Q: The target is a DUF3297 family protein from an unclassified Polaromonas.

Target sequence: MNEATPTPTPTPFPPLPDRLSIDPRSPHHIAAVFEHDVGIRLNDKERLDVGEYCISEGWVKVPAGKTLDRKGNPLMIKLKGKVEAFYR

Starting minibinder sequence: EPFFEFENENGDEIDFNDFIREIFYNFMERNEDKLSPRSRRIIRYIFRRFFQILYLAMRLARGEDDEDAYDEFQELHEIFYDIIEEFIEEAED

The predicted pose of the binder on its target:
């Protein structure tokens, strides 16, 4: 019979990276981050349609409406400005 | 420097005309078996004219880098895309 001692263990929140993509095929995808609810602001306004961001370069990428490339992936538009990432 | 930049399917930065060409080619590739050569020519013309006029109007009304003008462009772009797709589906029988 195993003894279990309750310990206050904070849930680790990995540091949000400089660049992050929701696409699992991207080299900038970090699965551990997406175990949490991530928010993105561009120019102090939260956007809910962001597929990738880069803080140091100052952009986010969003899908261009319903457009698709030949592989069925959305075409992307890069929006420039001050980028902030945060956990909710 | 512009507020937004367009990208092709490889992630390369492209200008607006090349972006609309990419959209048109991908749309036509998915739908070409439903369209006559004449219909393809007409839809190409409509695509180019509509998006060029909308992009110009957005720039004239709001400036090149206005985030609100971009959101309006995206909304109208989606509505136009839906109308064209509905038209093609209805013409197919």
């Amino acid at each position: 019979m195993n003894e279990a001692t309750p310990t206050p263990t904070p849930t680790p929140f990995p540091p949000l990276p400089d660049r992050l993509s929701i696409d699992p095929r991207s080299p900038h995808h970090i699965a551990a981050v997406f175990e949490h609810d991530v928010g993105i602001r561009l120019n102090d306004k939260e956007r809910l349609d962001v597929g990738e961001y880069c803080i140091s370069e100052g952009w986010v990428k969003v899908p261009a409406g319903k457009t698709l490339d030949r592989k069925g992936n959305p075409l992307m538009i890069k929006l420039k400005g001050k980028v902030e990432a945060f956990y909710r | 420097e512009p507020f937004f930049e367009f990208e092709n399917e490889n992630g390369d930065e492209i200008d607006f005309n090349d972006f609309i060409r990419e959209i048109f080619y991908n749309f036509m590739e998915r739908n070409e078996d439903k369209l006559s050569p004449r219909s393809r020519r007409i839809i190409r013309y409509i695509f180019r004219r509509f998006f060029q006029i909308l992009y110009l109007a957005m720039r004239l009304a709001r400036g090149e880098d206005d985030e609100d003008a971009y959101d309006e462009f995206q909304e109208l772009h989606e509505i136009f895309y839906d109308i064209i797709e509905e038209f093609i589906e209805e013409a197919e029988d």

A: All structures and binding changes here are computed predictions, not measurements.

Q: What is the expected affinity change for the binder's F3->T/Y81->L variant?

A: A predicted decrease, so the starting design remains the incumbent. Binder loop residue F3 rests against target L42 and L79 and forms a backbone hydrogen bond with K80, while Y81, in the binder's third helix, lies against target K66 and T67. The variant has no reliable pose. Lost aromatic packing may matter, but neither edit can be singled out.

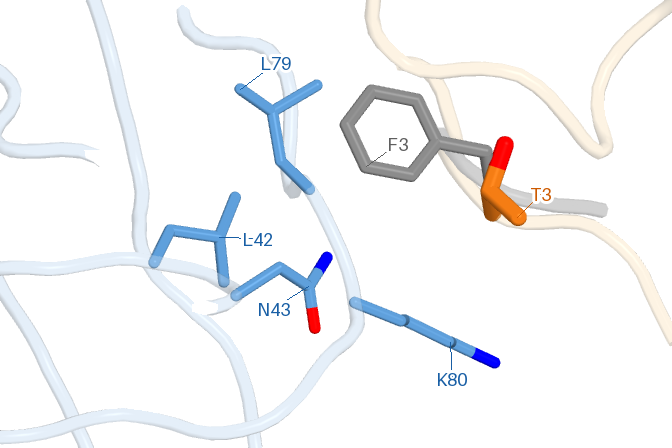
F3->T near target L42, L79 and K80, with the old side chain gray, the new one orange and target residues blue. Only one of the repeated predictions is pictured each time, with dashes for its possible hydrogen bonds; the text counts only contacts that most of the models share.

Q: Does F3->T/Y25->E/E67->Q help, hurt or make no difference?

A: It is predicted to help, and becomes the incumbent. In the third helix, E67's salt bridge to target R47 gives way to Q67's hydrogen bonds with target R47 and the L42 backbone, plus packing against L42 and K45. A neutral amide both donates and accepts hydrogen bonds, which may suit this spot. Binder T3 only grazes the target and position 25 makes no lasting contact, though the credit belongs to the edits jointly.

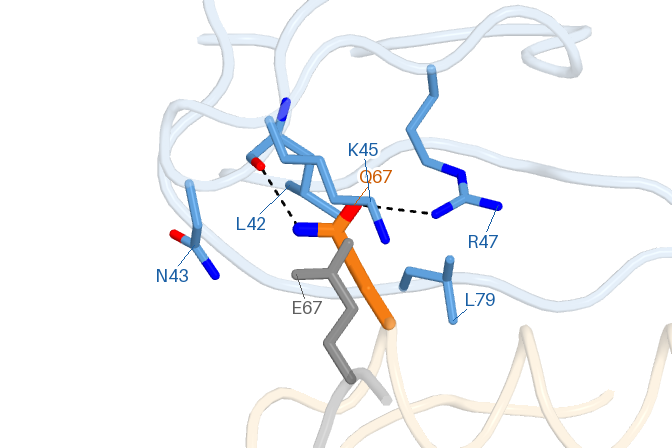
E67->Q beside target L42, K45 and R47.

Q: Does binding survive D71->E intact?

A: No, predicted binding weakens sharply, and the edit is dropped. D71, in the binder's third helix, forms salt bridges with target K45 and R47. Glutamate keeps the charge but adds a methylene, and no dependable pose emerges. Side-chain reach appears to matter here.

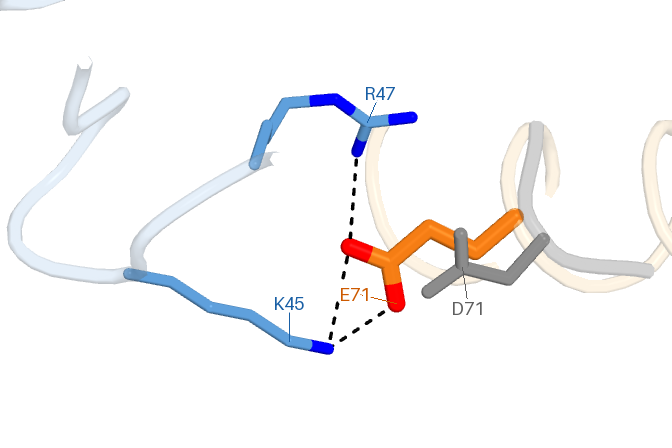
D71->E with target K45 and R47.

Q: Is F19->A/E29->K/Q67->D likely to hurt the interaction?

A: Yes, a large loss is predicted, so the incumbent stays. In the binder's first helix, F19 sits against target A64 and L75, and E29 skims target R70. Alanine removes the ring, lysine brings positive charge near an arginine, and aspartate lacks the amide with which Q67 can donate to the target backbone. Any of these could contribute, but the variant's placement is uncertain.

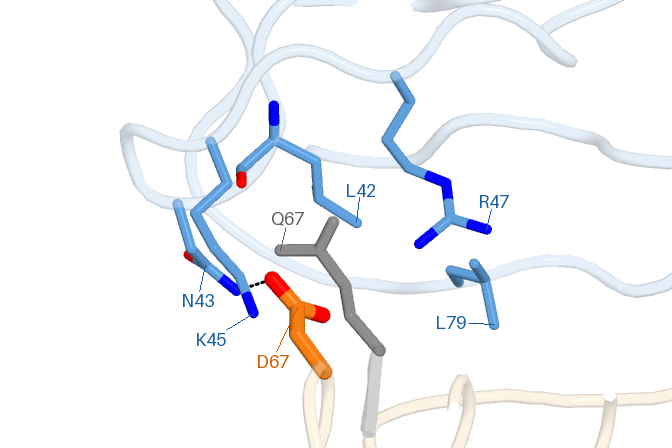
Q67->D among target L42, K45 and R47.

Q: If the binder carried D71->N, would binding get stronger?

A: No, it is expected to become much weaker, and D71 is kept. Asparagine has about the same size but no charge to pair with target K45 and R47, and its binding geometry is unresolved. Together with the glutamate result, this suggests the position needs both a short side chain and a negative charge.

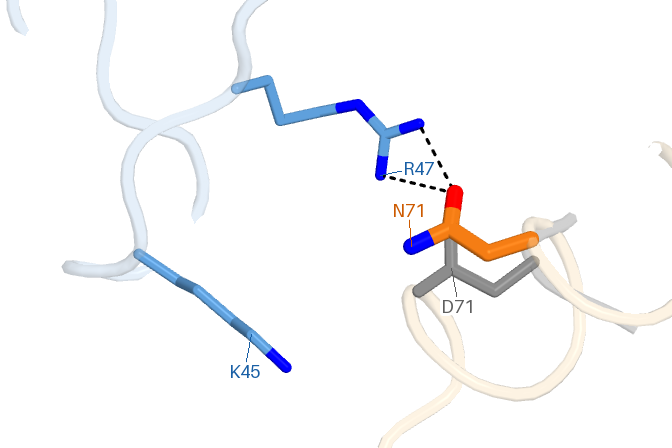
D71->N with target K45 and R47.

Q: How is affinity expected to change with Y70->V?

A: It rises in the prediction, and V70 joins the incumbent. On the binder's third helix, Y70 touches target R47, V62, I77 and L79 and hydrogen-bonds to the P63 backbone. Valine keeps only the hydrophobic contacts with I77 and L79. Meanwhile binder T3 gains a backbone bond to target K80, binder F19 reaches target I77, and binder D68 pairs with target K45. The smaller residue may let the surrounding interface settle better.

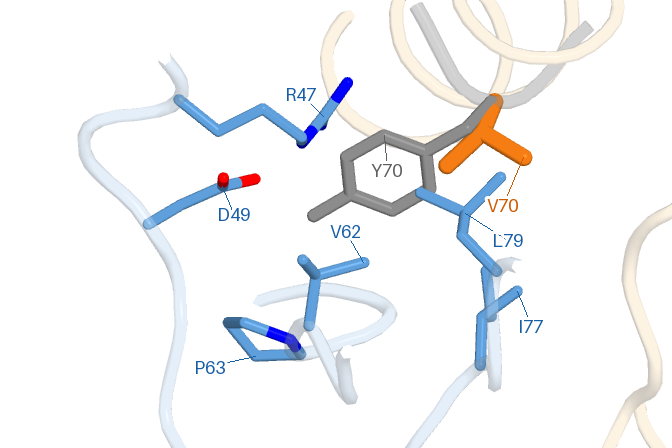
Y70->V amid target R47, V62, P63, I77 and L79.

Q: How does F4->Y/H77->K/D82->Y rate: helpful, harmful or neutral?

A: Very harmful to modelled binding, so it is discarded. F4, on the binder's first strand, covers target I77 and L79. In the third helix, H77 packs and hydrogen-bonds along the target loop from A64 to T67, and D82 pairs with target K66. The edits add a hydroxyl at a hydrophobic patch, put lysine near a basic loop and remove a salt bridge. Without a trustworthy pose, these remain possible causes only.

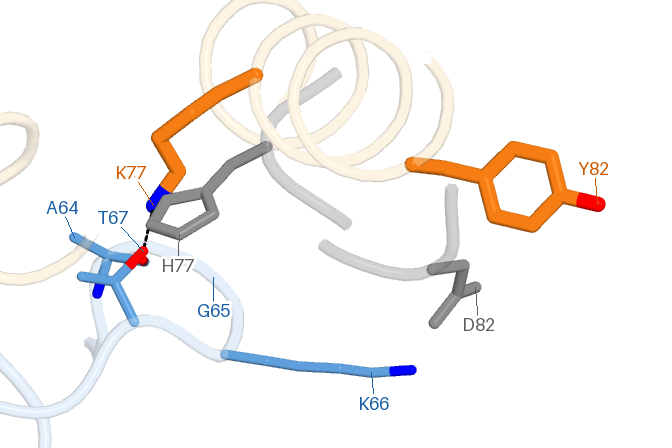
H77->K/D82->Y along target A64, G65, K66 and T67.

Q: Does binding hold up under F6->I?

A: No, computed binding falls steeply, and F6 stays. This first-strand ring presses against target I77, whereas isoleucine only brushes target M76 and I77. Binder F19 also loses its contact with I77, so the ring may support a larger hydrophobic cluster that a shorter, branched side chain cannot fill.

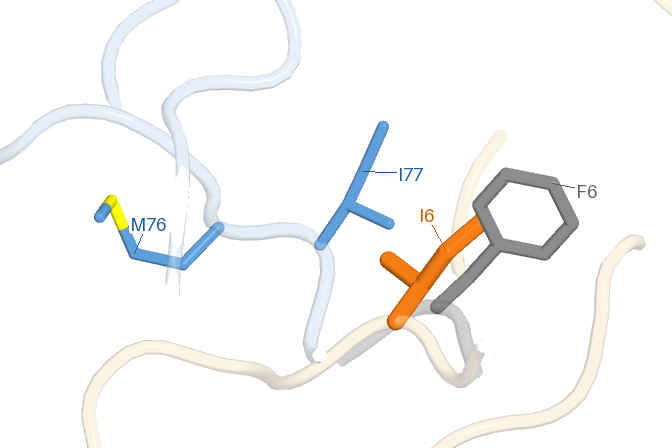
F6->I next to target M76 and I77.

Q: Is E7->L/Y81->L likely to damage the interaction?

A: No, it is predicted to help, and both edits carry forward. On the first strand, E7 forms salt bridges with target K61 and K78. Leucine gives those up but lies against target K61, M76 and K78, keeping the backbone bond to M76. Lysine's long hydrocarbon stem can be a good hydrophobic partner. Binder L81 retains only a faint touch on target T67. Y81->L also appears in the unfavorable first step, which makes L7 a plausible source of the gain, though nothing isolates it.

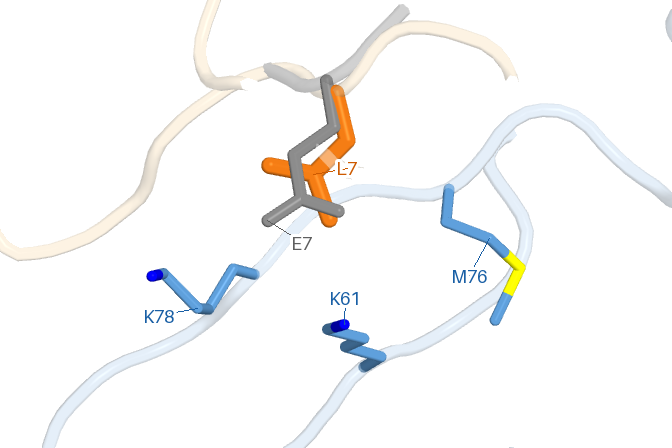
E7->L beside target K61, M76 and K78.

Q: Would a binder carrying L7->F/E25->R/Q74->F bind more strongly?

A: No, it is predicted to bind far more weakly, and the incumbent stands. F7 keeps leucine's contacts. R25, in the first helix, puts positive charge next to target R70. In the third helix, F74 touches target A64 and I77 but forfeits Q74's hydrogen bonds to target D49 and the P63 backbone. Repulsion and lost polar bonds are both plausible causes.

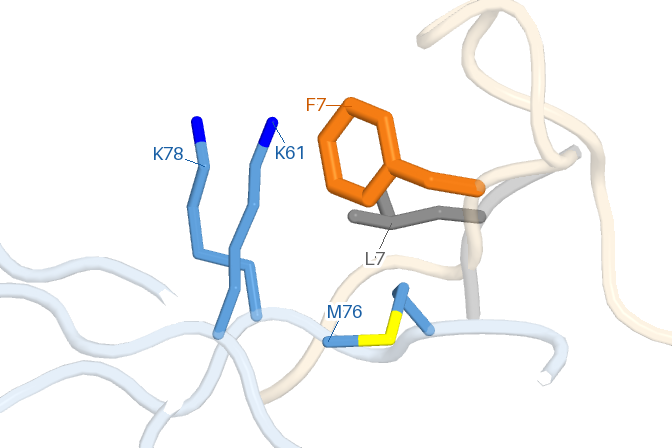
L7->F beside target K61, M76 and K78.

Q: What affinity change is expected from I23->L?

A: A computed decrease, so I23 is retained. In the binder's first helix, isoleucine lightly touches target T67 and L75, while leucine sits more firmly on L75. However, binder E22 loses that same partner, and binder E9 loses contacts with target D69 and R70. The local gain may come at the expense of nearby contacts.

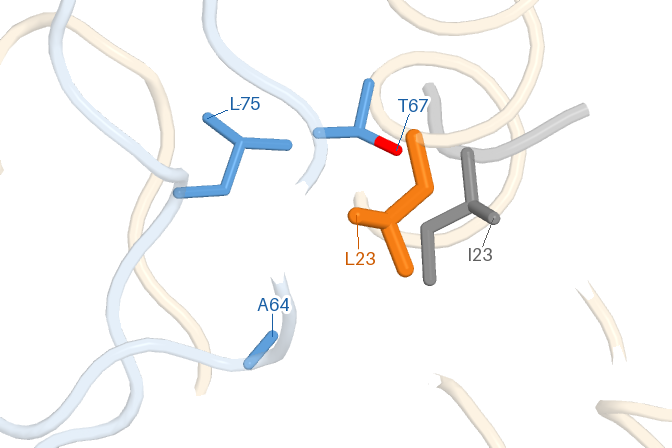
I23->L near target A64, T67 and L75.

Q: Is Q74->I/E78->D a help, a hindrance or neutral?

A: A predicted hindrance, and neither edit is kept. In the third helix, D78 preserves glutamate's contacts with target G65 and K66. I74 touches target A64 and I77 but cannot make glutamine's hydrogen bonds to target D49 and P63. As with F74, extra hydrophobic contact seems a poor substitute, although neither replacement is tested alone.

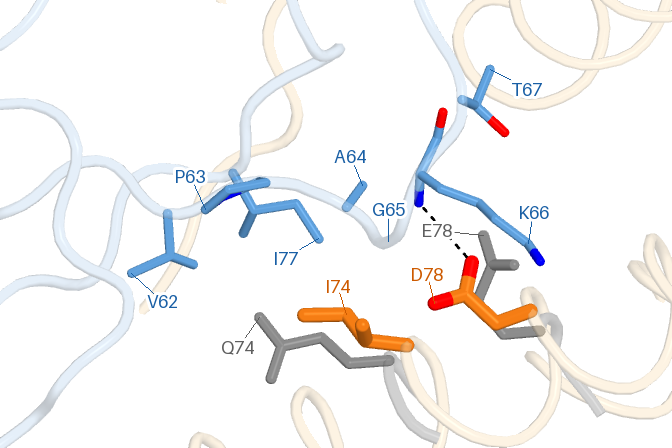
Q74->I/E78->D with target P63, A64, G65, K66 and I77.

Q: Does binding come through L7->M/E9->R/E13->D intact?

A: No, modelled binding weakens, leaving the incumbent unchanged. M7 loses leucine's packing against target K78, while binder loop residue D13 keeps the salt bridge to it. R9, also in a loop, removes a like-charge pairing with target D69, but loses E9's contact with target K71 and hydrogen bond to the R70 backbone. Those losses may outweigh the relief.

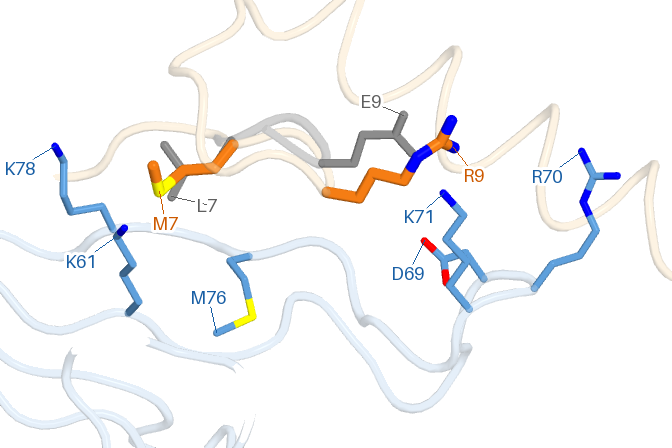
L7->M/E9->R with target K61, D69, R70, K71 and K78.

Q: Is N26->G/E78->D likely to hurt binding?

A: Yes, severely in the prediction, so it is set aside. N26, in the binder's first helix, rests on target T67 and hydrogen-bonds to the L68 backbone. Glycine hardly reaches that loop. D78 again keeps glutamate's contacts, so suspicion falls on glycine, though this step cannot separate them.

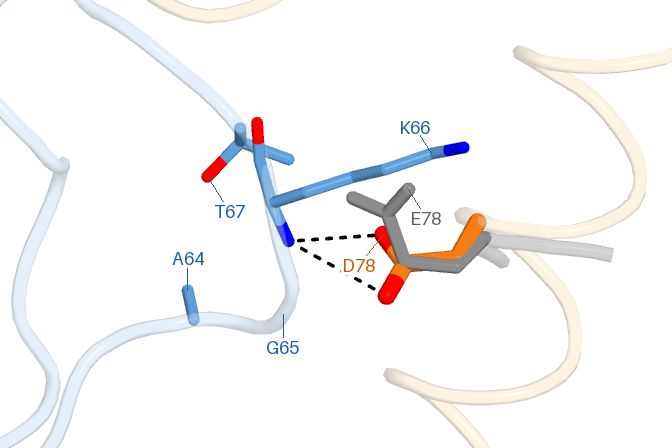
E78->D along target A64, G65, K66 and T67.

Q: With N26->G alone, would binding get stronger?

A: No, it is again predicted to be much weaker, and N26 stays. This edit is therefore enough for a large loss. It removes the side chain that holds target T67 and L68, and binder E9 also loses its bond to the target R70 backbone. Glycine's flexibility may loosen the helix as well.

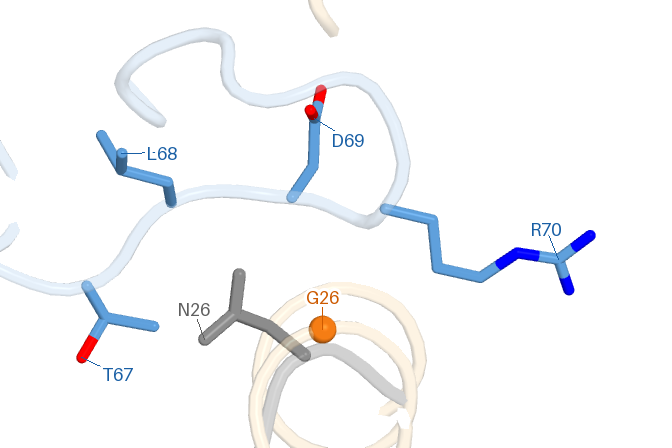
N26->G near target T67, L68, D69 and R70.

Q: What is the expected effect of E9->N/E25->Y/F73->M on affinity?

A: A predicted decrease, so the incumbent holds. N9 loses glutamate's bond to the target R70 backbone, and Y25 finds no stable partner where E25 grazes R70. In the third helix, F73 leans on target I77, which methionine scarcely meets. Binder F6 and V70 also lose I77, suggesting a loosened hydrophobic cluster, though the edits' shares are unknown.

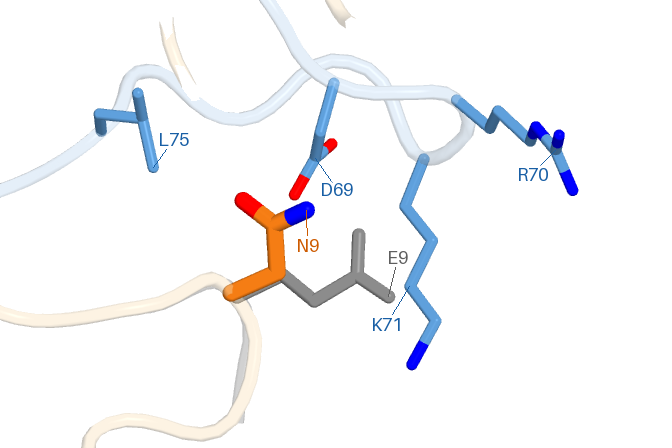
E9->N near target D69, R70, K71 and L75.

Q: Does L7->F/I23->F/Q67->M help, hurt or leave binding alone?

A: It hurts predicted binding greatly and is rejected. The edits put bulky rings where binder L7 meets the target's strands and I23 skims target T67 and L75. Methionine also removes Q67's means of hydrogen-bonding to target L42 and R47. The variant cannot be placed reliably, so contacts do not settle the cause.

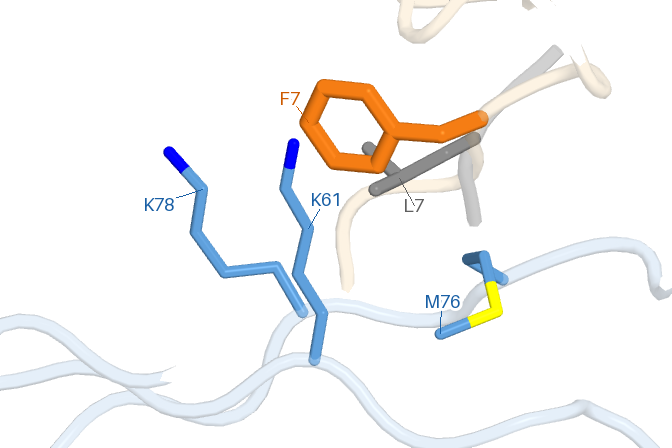
L7->F with target K61, M76 and K78.

Q: Which design comes out best overall?

A: The one carrying F3->T/E7->L/Y25->E/E67->Q/Y70->V/Y81->L, with a confidently modelled interface and far better predicted binding than the start. It includes both edits from the unfavorable first step, so edits that lose in one combination can still belong to a better one.

Its sequence is: EPTFEFLNENGDEIDFNDFIREIFENFMERNEDKLSPRSRRIIRYIFRRFFQILYLAMRLARGEDDQDAVDEFQELHEIFLDIIEEFIEEAED

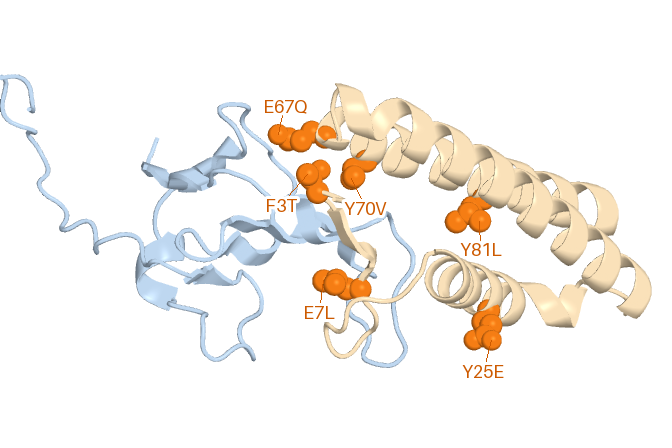
The final complex, with the target pale blue, the binder pale orange and side chains that differ from the start as orange spheres.

Q: What does this target want from a binder?

A: The predictions favor a strand whose backbone, at binder positions 3, 5 and 7, pairs with target K80, K78 and M76, with leucine at 7 lying against the nearby lysines. Around target I77 and L79 they favor a hydrophobic cluster of binder F4, F6, F19, F73 and V70. Size matters in both directions, since position 6 prefers phenylalanine to isoleucine, while 70 prefers valine to tyrosine.

Around that cluster, they favor specific polar side chains. The clearest are a short acid at binder 71 for target K45 and R47, and asparagine at binder 26 for the target L68 backbone. Combined edits give less direct support to glutamines at binder 67 and 74 and glutamate at 9, all hydrogen-bonding to the target.

The predictions argue against lengthening or neutralizing binder D71, putting glycine at 26, or swapping I23 for leucine. More tentatively, they disfavor positive charge beside target R70 and trading the binder's hydrogen-bonding amides for hydrophobic bulk.